# Designing a minibinder against HigA

The target is the HigA family addiction module antidote protein from Sutterellaceae.

Target sequence: MAKIFNPPHPGSILSEELECLGVSAREFARNLGVSASSITRILNESSPITPEMAVRIAAAISGPEPETWVSMQSDYDTWQAEQRIDVSHIRRYTLTETPETLPTR

Starting binder sequence: PSMEEIKAAFVVKGYELIAKVHALIQNGAPREYILAKLNELRKHLEDMARVLGPEEPWLKMQIKLYEYLESKVH

Structure prediction before any mutation:
Amino acid sequence: MAKIFNPPHPGSILSEELECLGVSAREFARNLGVSASSITRILNESSPITPEMAVRIAAAISGPEPETWVSMQSDYDTWQAEQRIDVSHIRRYTLTETPETLPTR
Amino acid sequence: PSMEEIKAAFVVKGYELIAKVHALIQNGAPREYILAKLNELRKHLEDMARVLGPEEPWLKMQIKLYEYLESKVH
């Protein structure tokens, strides 16, 4: 499948869901049993939605499955990392070589 | 059924279709199967717009999820 380009942080989706529900970040955090700052950091896109948080969100809101939350976050993180990491110096191993680690005899 | 019940049915079905498309992508299903289900989701959202109106907040949010899924297929 094609790689996503410049994906949005999933916090933007969560922000819209909370707006649809009319639920404040503070009330949402209380319901999930987490700190209000944990929720506001996700909504401000400064912290990731972890798998644990994805499960909590999906338990509270009819919306994306935990796997969808994690996938959106993973796409965002991977794209961000690709913008920061220079890989031009990294040697790619080949599958057709006879490396010292494979027995030939 | 009440308008609230109709809205709930549309929103629930939309999330079910979103989950199905996402699972097909994650499991590496053939592109034509993914595109067929994505098209089913798009038609569902079009129906939702006709019945609930284009400004329905749940519709706007599910359109964003549709766009996310569509971008993964390209």

Every structure and outcome here is a computed prediction, and none has been measured in a laboratory.

## Helix 1 and the adjoining helix 2

The first candidate changes binder His22 to Asn and is predicted to bind far worse than the starting design. His22, on helix 1, lies against target Glu67 and Thr68 and hydrogen bonds to target Thr68 and Ser71. With asparagine, the binder cannot be placed reliably on the target. The shorter amide probably cannot reproduce all that the ring does, and this design seems unable to absorb the loss.

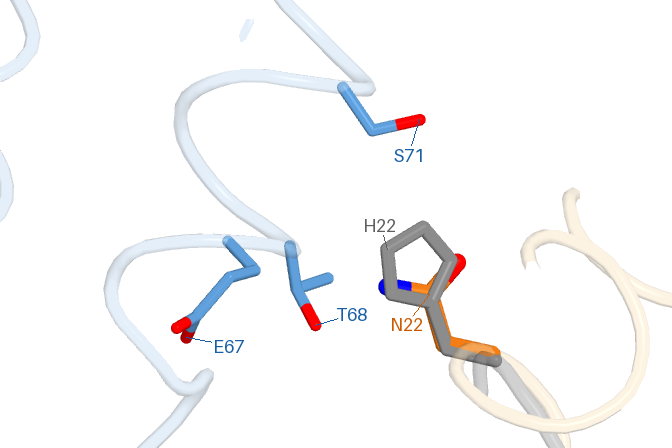
Binder His22 (gray) to Asn (orange), overlaid on the earlier pose, with target Glu67, Thr68 and Ser71 in blue. Throughout, dashed lines are the polar contacts of just the one model drawn; some don't hold up in repeat predictions, and the text doesn't count them.

Changing binder Tyr15 to Arg brings a large predicted loss. The tyrosine rests on the target loop of Ser62, Gly63 and Pro64 and hydrogen bonds to target Glu17. Arginine could in principle pair with that glutamate, yet no dependable binding arrangement emerges, which suggests that a complementary charge is no substitute for the aromatic ring.

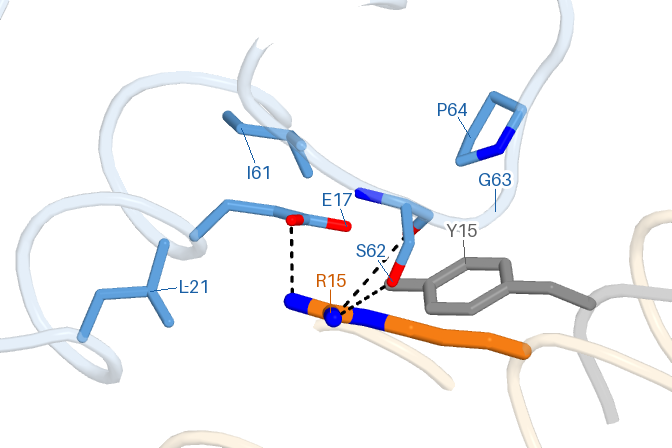
Binder Tyr15 to Arg, with target Glu17, Leu21 and Ile61 through Pro64.

On helix 2, binder Arg31 to Pro leaves predicted binding about the same. The arginine only grazes target Met1, and proline makes no lasting contact, so there is apparently little to lose here. Binder Met61 picks up packing against target Glu16 without evident benefit, and Arg31 stays.

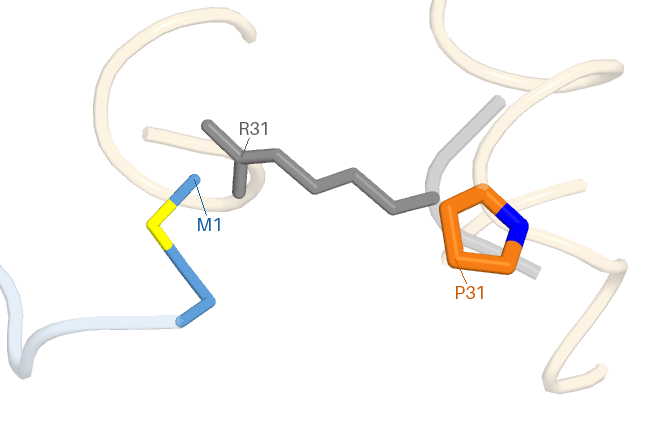
Binder Arg31 to Pro, with target Met1.

The next candidate, binder Tyr15 to Ser, is predicted to bind worse. Serine retains a hydroxyl but holds it close to the backbone, probably too close to reach target Glu17, and has no ring to lay over the loop. The modelled placement is uncertain, so this explanation rests on what the tyrosine does.

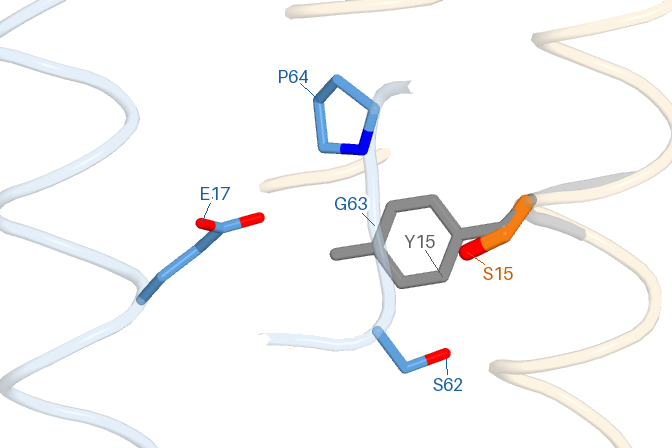
Binder Tyr15 to Ser, with target Glu17, Ser62, Gly63 and Pro64.

## The face formed by helices 1 and 3

Binder Tyr68 to Glu is predicted to impair binding severely. From helix 3, the tyrosine packs against target Ile4 and Met72 and hydrogen bonds to target Ser71, Asp75 and the Met72 backbone. The glutamate variant finds no convincing fit. A likely reason is that it removes a broad packing surface while bringing a negative charge toward Asp75.

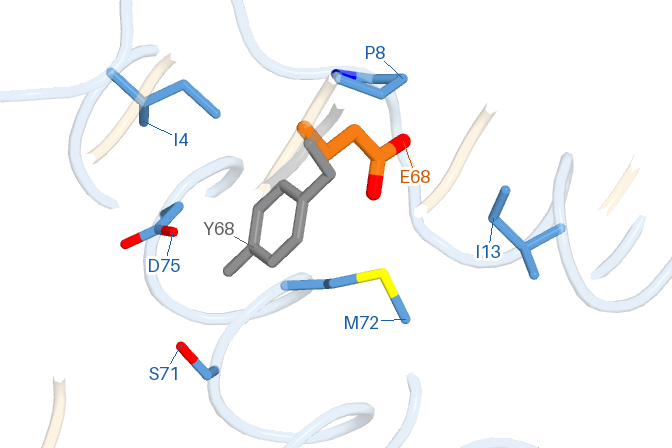
Binder Tyr68 to Glu, overlaid on the earlier pose, with target Ile4, Ser71, Met72 and Asp75.

With binder Tyr15 to Gln, the design is predicted to bind much worse. Glutamine can donate a hydrogen bond, as tyrosine does to target Glu17, but the complex is no longer well defined. A flexible polar side chain seems a poor replacement for a rigid ring lying against target Gly63 and Pro64.

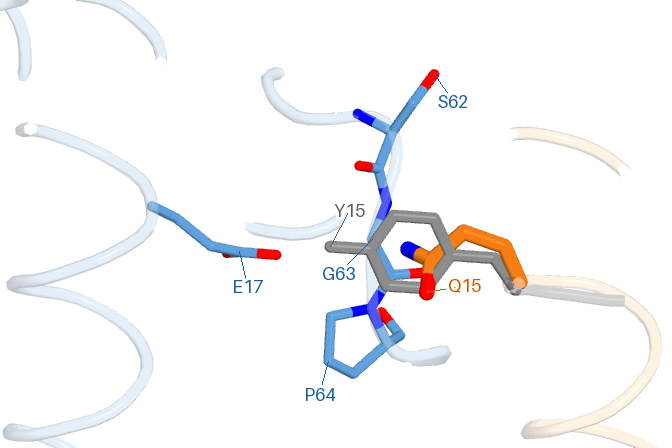
Binder Tyr15 to Gln, overlaid on the earlier pose, with target Glu17 and Ser62 through Pro64.

Changing binder Leu65 to Ala produces a large predicted loss. Leu65, on helix 3, sits against a nonpolar patch made by target Ile13, Pro64 and Met72. With alanine, the binder's position becomes doubtful, presumably because a methyl group is too small to cover that patch. The starting sequence remains the best design so far.

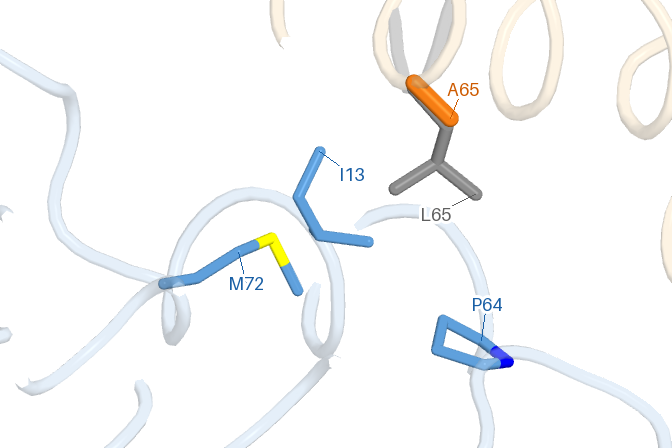
Binder Leu65 to Ala, overlaid on the earlier pose, with target Ile13, Pro64 and Met72.

Near the end of helix 3, binder Ser71 to Tyr makes no appreciable difference to predicted binding. Serine touches target Ile4, whereas tyrosine leans on target Phe5. The larger residue appears merely to trade one peripheral contact for another, and it is not kept.

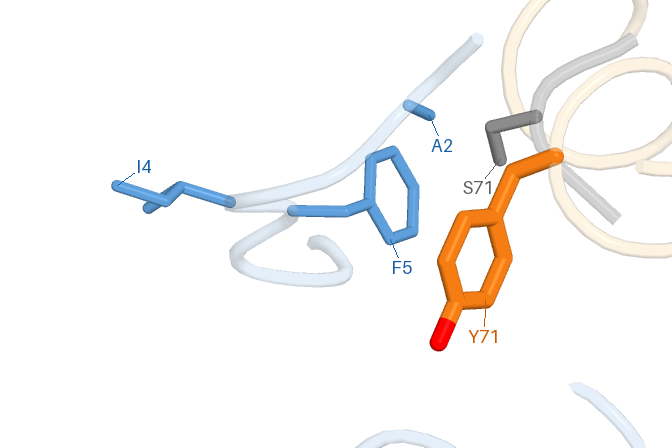
Binder Ser71 to Tyr, with target Ala2, Ile4 and Phe5.

## Helix 1 and the target loop around Pro64

Binder Ala19 to Asn is predicted to improve binding greatly. Alanine simply rests against target Glu65. Asparagine preserves that contact and adds hydrogen bonds to the backbone of target Gly63 and Glu65, while binder Met61 gains packing against target Glu16.

Loops often expose backbone groups that in a helix would be bonded to each other, and a short amide is well suited to engaging them. These bonds are the likelier source of the gain, since the same Met61 contact accompanies Arg31 to Pro without helping. The Asn19 candidate becomes the best design so far.

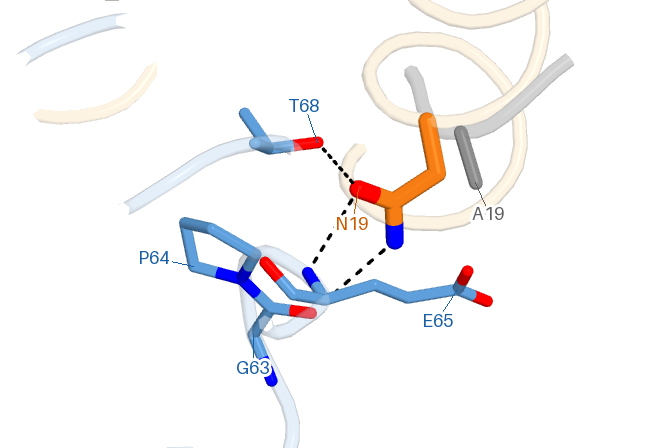
Binder Ala19 to Asn, with target Gly63, Pro64, Glu65 and Thr68.

On this new background, binder Tyr15 to Glu is predicted to bind far worse. The ring that covers the loop is gone, and no trustworthy pose remains. Glutamate would also put a negative charge near target Glu17, tyrosine's hydrogen bond partner. Repulsion may contribute, but positive and neutral replacements lose too, so the missing tyrosine is the simplest shared explanation.

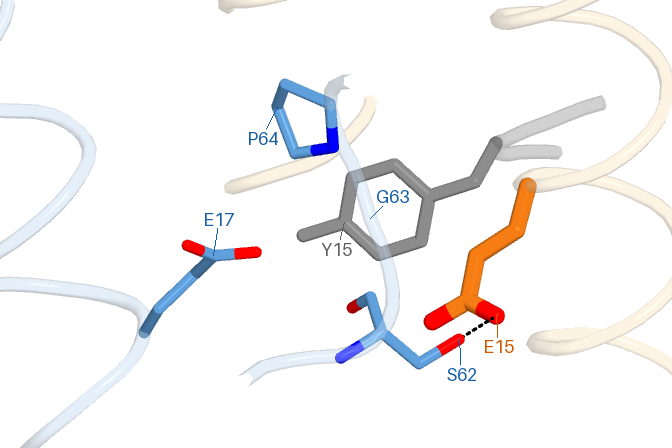
Binder Tyr15 to Glu, with target Glu17, Ser62, Gly63 and Pro64.

## Helix 3 against the target helices

Changing binder Tyr68 to Trp gives a predicted gain. In the best design so far, the tyrosine lies against target Met72 and Asp75 and hydrogen bonds to Asp75. Tryptophan keeps a hydrogen bond to Asp75 while spreading over target Pro8, Thr68, Ser71 and Met72, and binder Asn19 also settles against target Pro64. The indole probably suits this site because it offers more surface while still carrying a donor for the aspartate, neither of which glutamate provides. Trp68 is carried forward with Asn19.

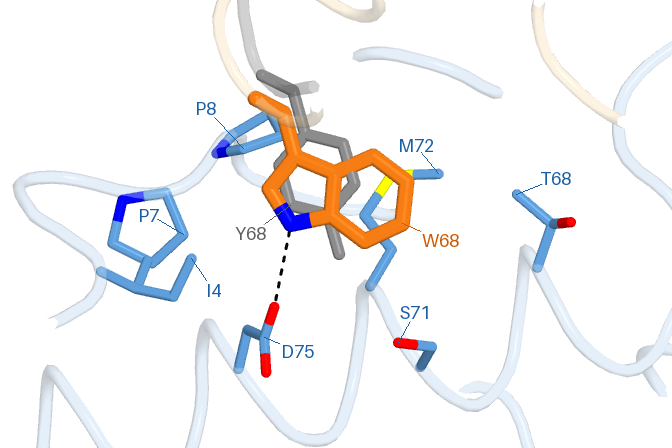
Binder Tyr68 to Trp, with target Pro8, Thr68, Ser71, Met72 and Asp75.

The candidate with binder Met61 to Ile is predicted to bind better. Methionine touches target Ile13, Glu16 and Glu17. Isoleucine keeps only the glutamate contacts, and nearby binder Trp58 gains packing against target Glu17. The contacts alone do not clearly explain the gain, although a compact, less flexible side chain may fit more readily beside the tryptophan. Ile61 joins Asn19 and Trp68 in the best design so far.

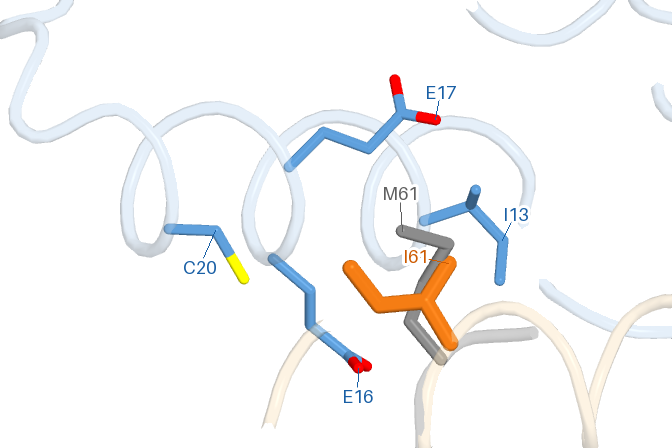
Binder Met61 to Ile, with target Ile13, Glu16, Glu17 and Cys20.

## Helix 1 near target Glu67 and Ser71

Binder Gln26 to Arg leaves predicted binding essentially unchanged. Glutamine only brushes target Ser71, while arginine reaches over to lie against target Glu67. Meanwhile, binder Asn19 loses a hydrogen bond it has been making to target Thr68, and binder His22 loses its packing against target Glu67 and Ser71. These effects may cancel, and Gln26 is retained.

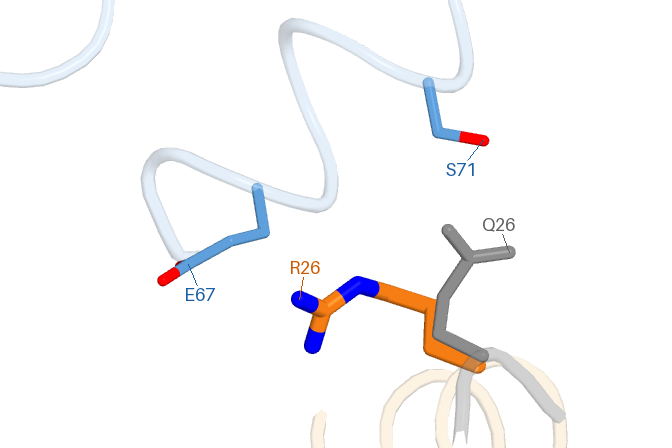
Binder Gln26 to Arg, with target Glu67 and Ser71.

Binder His22 to Asn, now made in the best design so far, is predicted to bind about as well. Asparagine keeps a hydrogen bond to target Ser71 but gives up histidine's bond to target Thr68 and its packing against target Glu67, Thr68 and Ser71.

The same change causes a large predicted loss in the starting design. Asn19, Trp68 and Ile61 plausibly supply enough support to make the histidine less critical, although the comparison cannot single out any of them. The predicted cost of a change thus depends on the rest of the interface. With no gain on offer, His22 stays.

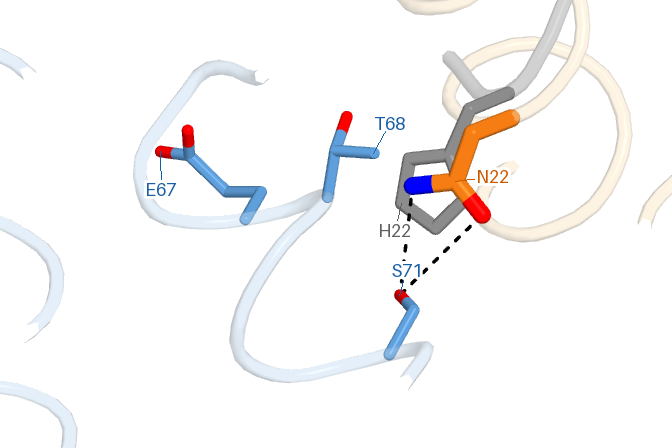
Binder His22 to Asn, with target Glu67, Thr68 and Ser71.

## The acidic patch and the interface rim

Changing binder Lys64 to Ile is neutral for predicted binding. The lysine, on helix 3, lies against target Ile13 and forms a salt bridge with target Glu16. Isoleucine keeps the Ile13 contact and adds target Pro8, but cannot pair with the charge. Added nonpolar packing seems to offset the lost salt bridge, and the change is not adopted.

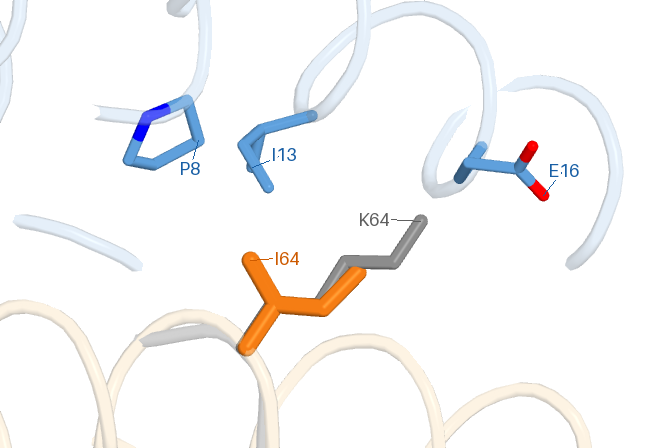
Binder Lys64 to Ile, with target Pro8, Ile13 and Glu16.

Binder Ile61 to Glu is predicted to impair binding sharply. Isoleucine lies against target Glu16 and Glu17 without bringing a charge of its own. Glutamate still makes contact, with target Ile13 and Glu17, but its carboxylate sits close to that of Glu17. Repulsion is the likely cause, consistent with uncharged methionine and isoleucine both being accommodated. Ile61 remains.

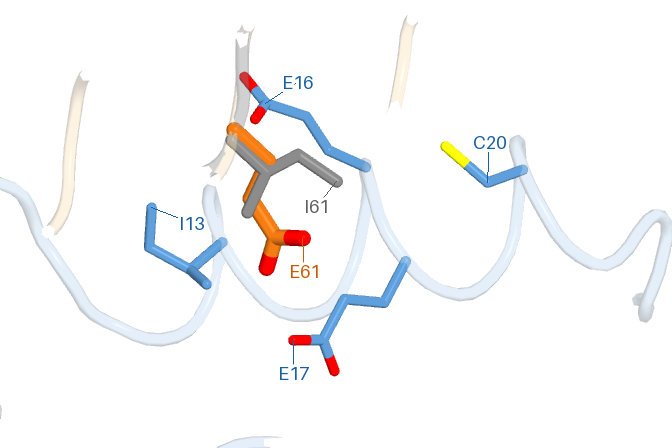
Binder Ile61 to Glu, with target Ile13, Glu16, Glu17 and Cys20.

On helix 1, binder Gln26 to Met yields neither a predicted gain nor a loss. Both side chains only skim target Ser71, so exchanging a polar group for a nonpolar one probably matters little at this edge. Gln26 is kept.

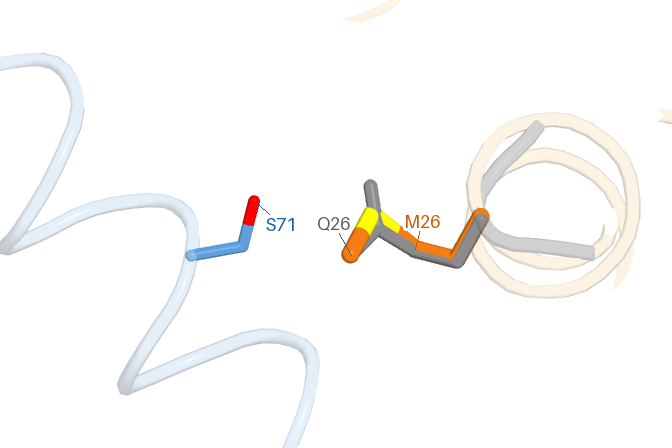
Binder Gln26 to Met, with target Ser71.

## The interface as a whole

The best design overall combines Ala19 to Asn, Met61 to Ile and Tyr68 to Trp, and it is predicted to bind far better than the start, with a confidently modelled interface.

Final binder sequence: PSMEEIKAAFVVKGYELINKVHALIQNGAPREYILAKLNELRKHLEDMARVLGPEEPWLKIQIKLYEWLESKVH

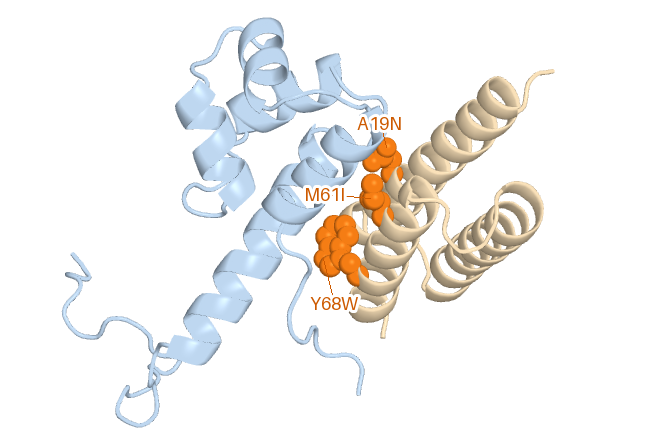
The final complex, with the target in pale blue, the binder in pale orange and the side chains that differ from the start as orange spheres.

On binder helix 1, the predictions favor tyrosine at position 15, to cover target Gly63 and Pro64 and bond to Glu17, and asparagine at 19, to bond to that loop's backbone. Histidine at 22 engages target Thr68 and Ser71, with asparagine tolerated only in the improved background.

On binder helix 3, they favor a compact nonpolar residue at 61, leucine at 65 against target Ile13 and Met72, and a large aromatic residue at 68 that can donate a hydrogen bond to target Asp75. Position 64 accepts either a salt bridge or nonpolar packing. Binder Trp58 covers target Glu17, Cys20 and Leu21, and binder Lys72 pairs with target Asp75, though no candidate tests either. The changes tried at binder positions 26, 31 and 71 make little predicted difference.

The predictions argue against replacing binder Tyr15 with a small or flexible polar residue, trimming Leu65, or placing an acidic side chain at binder position 15, 61 or 68, each of which faces a target carboxylate.